The surface this binder covers is mostly helical, a patch of aromatic and small side chains with acidic residues at its edges. It belongs to a DUF6735 family protein from an unclassified Haladaptatus.

Target sequence: MGHRALVAYEQADGTFDLHYSQWGALGFRLAYTLAETDPFGPDETVEPTPRATGLSFDVILTDYLDFLLHEAFYVVSPGFDVTAYVPVWFGLETDDEVVGNGALVPVIWRNGTPVDVEYLEGWVDGAKTSLRAHHEQCALTPAAIQEFFAETLPEWFGNDVILASEVR

Starting binder: MEPSDEEIEEFAEKLKKRYGKRIEEFAKEEGLSDEEEQELKDSSNDFVDSFAEQLLAFNRERERRR

Predicted complex (target, then binder):
């Protein structure tokens, strides 16, 4: 059990070193606890040994980020600006693909707290409830479900949503 | 940002029009009857209404917690 996160440290050459944190998704706290002087956080909250190095961003989303399992994803720029994302899984059933099948929705901050995460979770739950109830009637293929989310998530949560299908 | 009930209803109408147009195009390409096309539109509209109802119910539940 945990609040699992991946942390992608962008290197000067534009590749990423990918690290894991079992508790790093809790309260999206890595967005404000990681610092250049403490790059893995208090008590090495982020595991200091990378799970992989020299990755492109698209490979992270297609081969490493489990959009169902990971509750947060962080990108650390070379200037040590930390951006937090909520991974949103597009699957409806347990055997649906978990990598390359979702979106990253940026966490919005107000007064030092993450806002709209509860609403995002409710929105996704409502969408999936309706999709499960109607997907056979509407000839909803996995591609059609992906298109539904790809069109509607940015309409509700902004143009900074990153779609796994569109990273190259 | 949390949408109002009015914004949810506006989104639902926008989505019904979007999918209705796509269903019309699909029906033409596949040679569907008028009845088959209307059944698809009704199913799509039921999906959109169900989604909007979920969001409206979620808004009401969050207001009850205040």

All structures and outcomes here are computed, and none is measured. The binder has two helices and 66 residues, so any residue numbered above 100 is the target's. Each step edits the running best.

Q: What does F11M do in the binder's first helix?

A: It is predicted to bind worse, though with some doubt. F11 rests against the target's T152 and W156, whereas methionine keeps only W156. Binder I8 also gains a contact with W156, apparently too little to replace the ring.

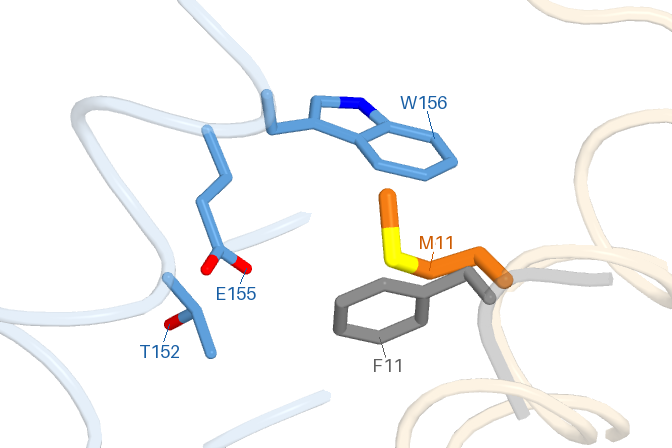
F11M, with the old side chain in gray, the new one in orange, and target T152, E155 and W156 in blue. Each close-up shows one of several predicted models, with close polar atoms joined by dashes; some don't hold up in repeat predictions, and the text doesn't count them.

Q: How does L40K fare in the second helix?

A: Computed binding goes down sharply. L40 only grazes Q137, yet with lysine the binder cannot be placed reliably. That slight contact doesn't explain the loss; perhaps leucine supports the binder's own fold.

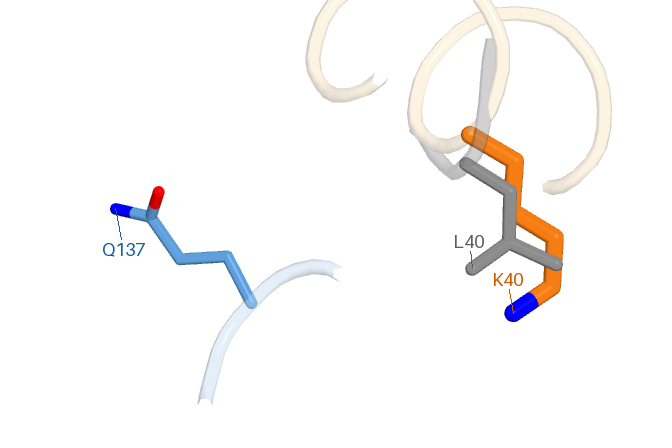
L40K beside target Q137.

Q: What about L55A, farther along that helix?

A: Predicted affinity is far lower. L55 lies against W123 and W156, and the alanine variant has no dependable binding position. A methyl group is probably too small to reach both tryptophans.

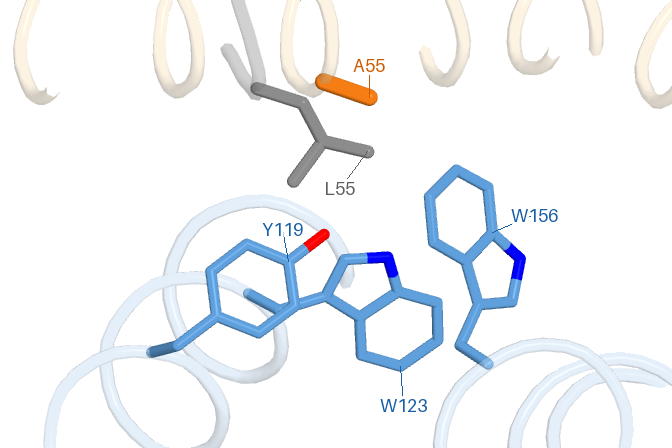
L55A with target Y119, W123 and W156.

Q: What happens when F11Y adds a hydroxyl to the ring?

A: It comes out ahead in the prediction and becomes the running best. Tyrosine keeps T152 and W156, and it also touches and hydrogen bonds to E155. A ring with a polar tip seems to suit this border between aromatic and acidic surface.

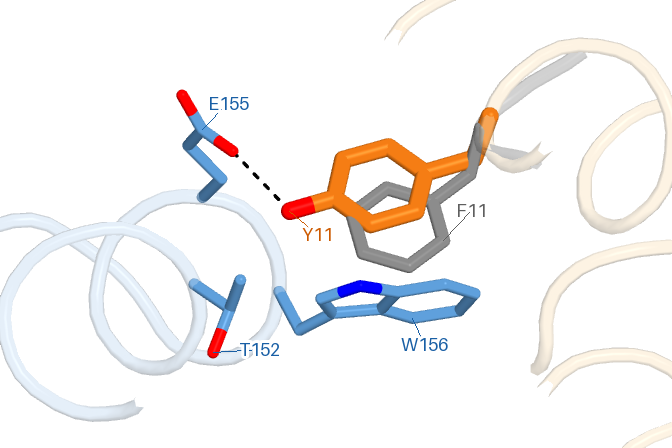
F11Y with target T152, E155 and W156.

Q: How does R65F do, near the binder's C-terminus?

A: It is computed to be strongly unfavorable. In the running best, R65 forms a salt bridge with E118. Phenylalanine, lacking the charge, finds no lasting partner, and the binder sits differently on the target.

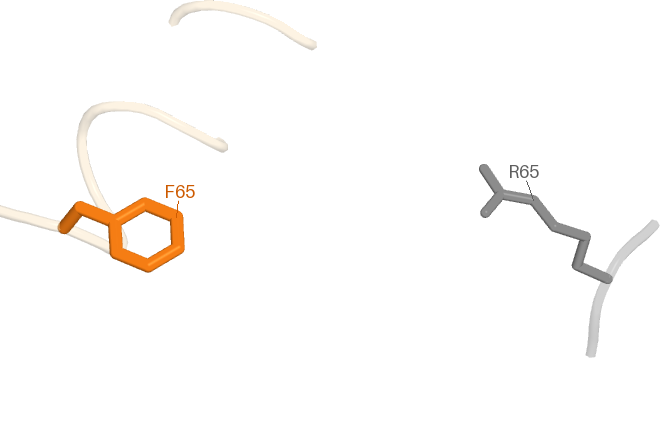
R65F, with the earlier binder overlaid on the variant and no target residue drawn.

Q: What does P3N change in the N-terminal loop?

A: Predicted affinity is lower. Proline nestles against Y119 and W156, while asparagine keeps W156 and hydrogen bonds to Y119 instead. That bond may not repay the loss of proline's rigidity and nonpolar contact.

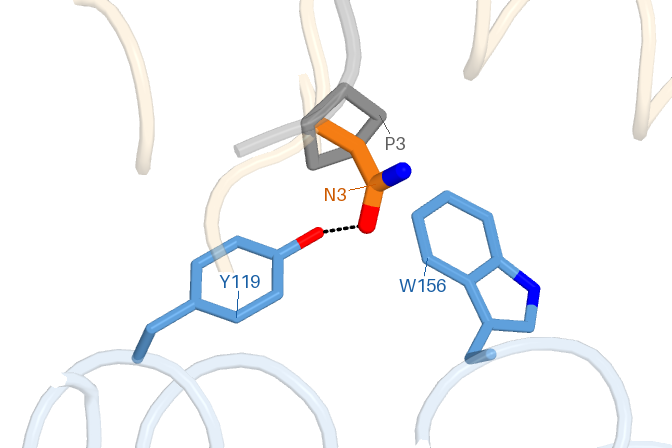
P3N with target Y119 and W156.

Q: What follows from F47Q, midway along the second helix?

A: The variant is predicted to bind much worse. F47 fits among S130, L131, H134 and F148, with a backbone hydrogen bond to S130. With glutamine no convincing complex emerges, suggesting that a polar amide is a poor match for this largely nonpolar site.

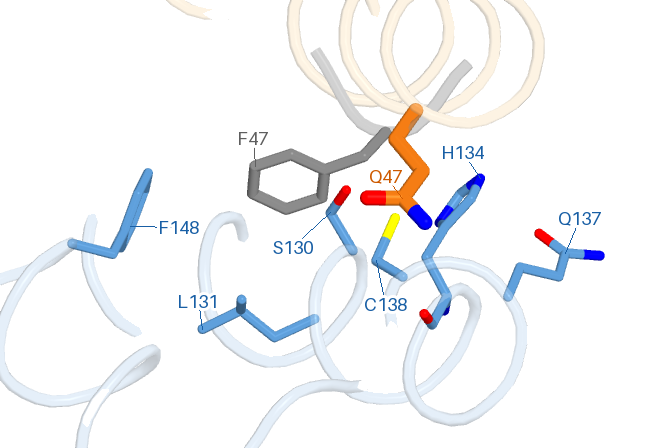
F47Q overlaid on the earlier pose, near target S130, L131, H134 and F148.

Q: How does Y11R compare, back on the first helix?

A: It comes out far behind in the prediction. Arginine keeps W156 but loses tyrosine's contacts with T152 and E155, forming no salt bridge despite its charge. Elsewhere, binder E2 picks up Y119, and F47 loses its backbone hydrogen bond to S130. Shape seems to matter more than charge here.

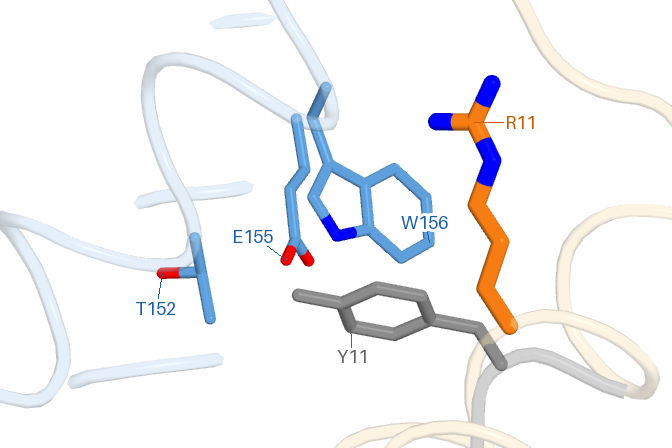
Y11R with target T152, E155 and W156.

Q: What if F47L puts a branched side chain in place of the ring?

A: Computed binding falls steeply. The fit against S130, L131, H134 and F148 gives way to an uncertain placement of the binder. Taken with glutamine, this suggests that the site needs the ring's size and flatness as well as its hydrophobicity.

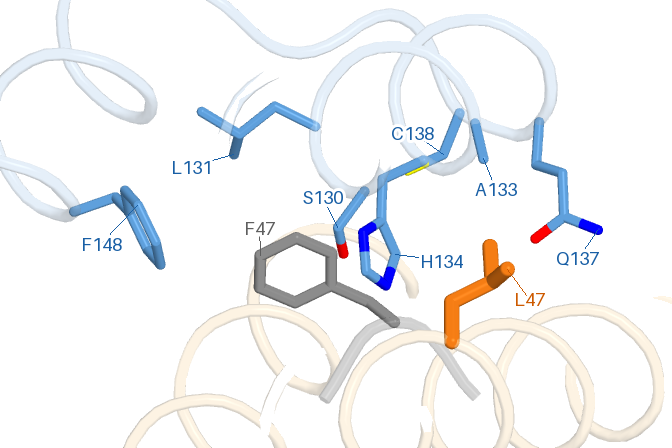
F47L near target S130, L131, H134 and F148.

Q: What does the charge reversal R62E do, late in the second helix?

A: It is computed to be highly unfavorable. R62 leans on Y119, and with glutamate the binder has no clear position. Repulsion from the nearby D116 and E118 is a plausible cause.

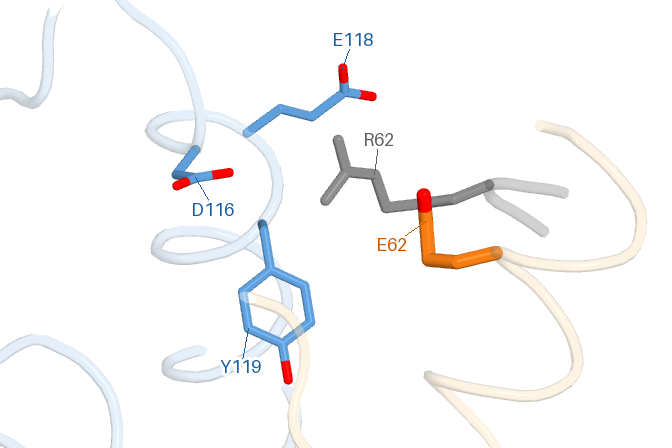
R62E with target D116, E118 and Y119.

Q: How does R65Y fare at the end of that helix?

A: Predicted affinity is much lower. The salt bridge to E118 disappears, tyrosine makes no stable contact, and the binder shifts. Both aromatic replacements behave alike, which points to a role for arginine's charge.

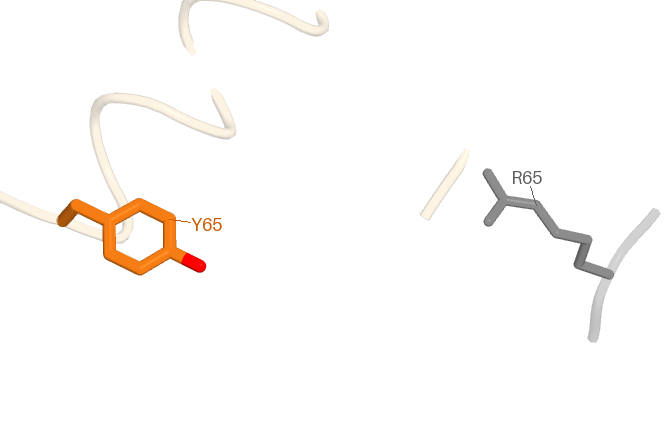
R65Y, with the earlier binder overlaid on the variant and no target residue drawn.

Q: What comes of F58L, also on the second helix?

A: Computed binding goes up, and the edit joins F11Y in the running best. Leucine keeps Y119 and G122 but gives up phenylalanine's contact with E118. Meanwhile, binder R62 gains salt bridges to D116 and E118, and F51 loses touch with G126. The smaller side chain may leave R62 room to reach those acids.

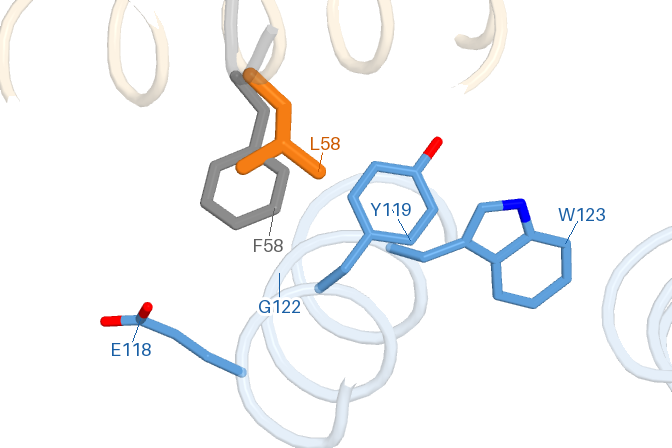
F58L with target E118, Y119, G122 and W123.

Q: With L58 in place, what does R62E do?

A: It is predicted to bind worse. R62 now bridges to D116 and E118 as well as touching Y119, and glutamate holds none of these. Both tries fit the idea that this acidic edge disfavors another negative charge.

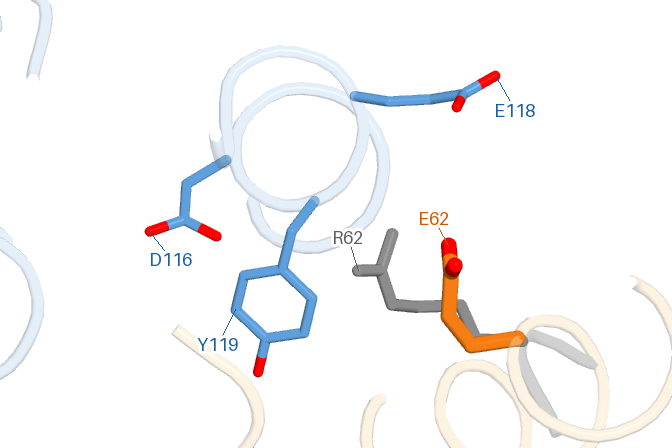
R62E beside target D116, E118 and Y119.

Q: What is the effect of P3R in the opening loop?

A: Predicted affinity is higher, so the edit is carried forward. Arginine leaves Y119, keeps W156 and hydrogen bonds to the backbone of E155. Binder M1 gains a backbone-to-backbone hydrogen bond with W156, and S50 gains a backbone hydrogen bond to S130 as F47 loses one. R62 also loses both salt bridges. Arginine's reach, which asparagine lacks, may anchor the loop well enough to outweigh these losses.

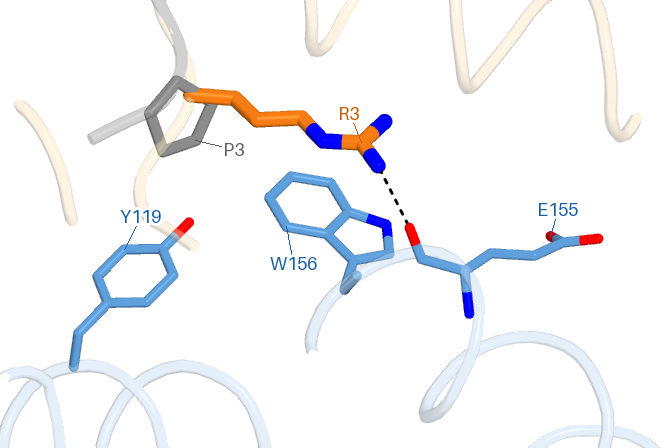
P3R with target Y119, E155 and W156.

Q: How does F51T play out in the middle of the second helix?

A: It lands far behind in the prediction. F51 presses against W123, A127 and F148 and has a backbone hydrogen bond to S130. With threonine the binder's placement is unreliable, probably because a small polar side chain cannot fill the space between the target's rings.

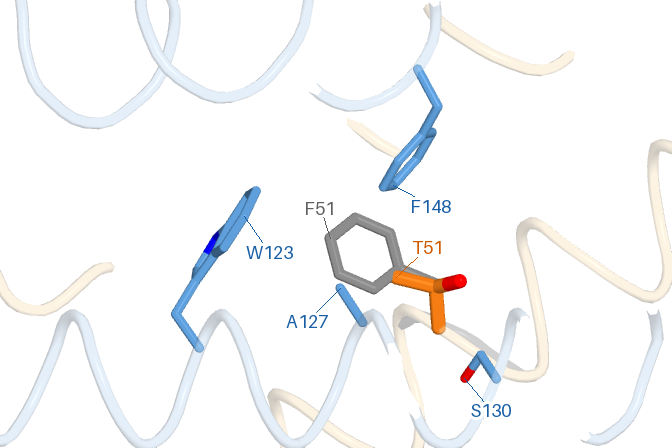
F51T overlaid on the earlier pose, with target W123, A127, S130 and F148.

Q: What does R18Y do on the first helix?

A: Computed binding drops a long way. R18 forms salt bridges with E151 and E155, and the tyrosine variant yields no trustworthy complex. A neutral ring presumably cannot stand in for a positive charge between these acids.

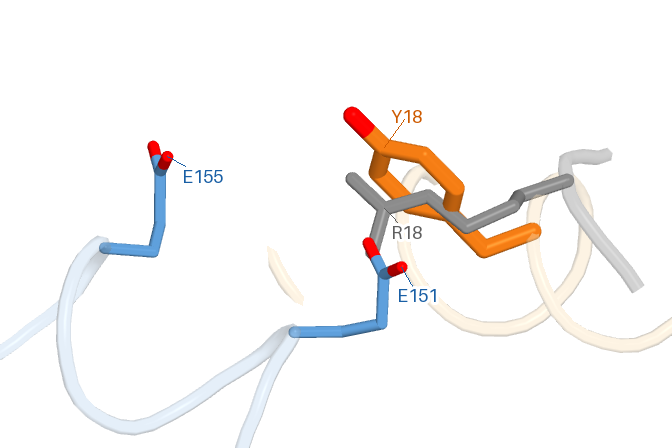
R18Y with target E151 and E155.

The best design overall carries F11Y, F58L and P3R. It is predicted to bind far better than the start, with a confidently modelled interface.

Final binder: MERSDEEIEEYAEKLKKRYGKRIEEFAKEEGLSDEEEQELKDSSNDFVDSFAEQLLALNRERERRR

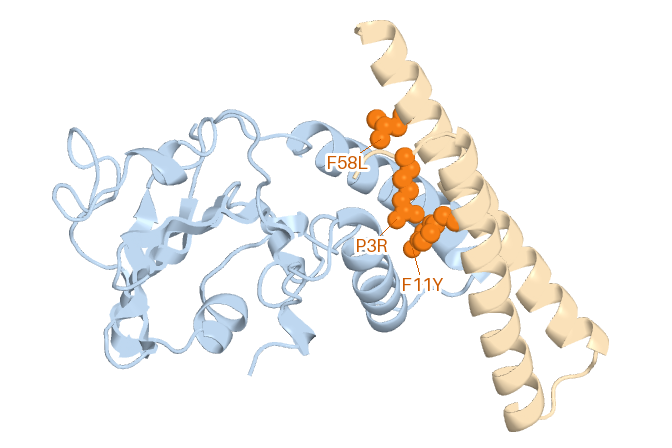
The final complex, with the target in pale blue, the binder in pale orange and the changed side chains as orange spheres.

Against this target, the predictions favor a hydrophobic center on the binder's second helix: phenylalanines at 47 and 51 against the surface around F148, and leucine at 55 against W123 and W156. Smaller or more polar replacements there are strongly disfavored. Position 58, facing Y119 and G122, does better with leucine than with phenylalanine.

Around that center, the predictions favor side chains that can pair with the acidic edges. These are tyrosine at 11, which combines packing with a hydrogen bond to E155, and arginine at 3, 18, 62 and 65, although R65 makes no steady contact in the final model. Binder R22 also bridges to E147 and E151 but is untested. The edits to avoid put an acid at 62, an aromatic ring at 18 or 65, asparagine at 3, arginine at 11, or lysine at 40, where leucine seems to matter despite hardly meeting the target.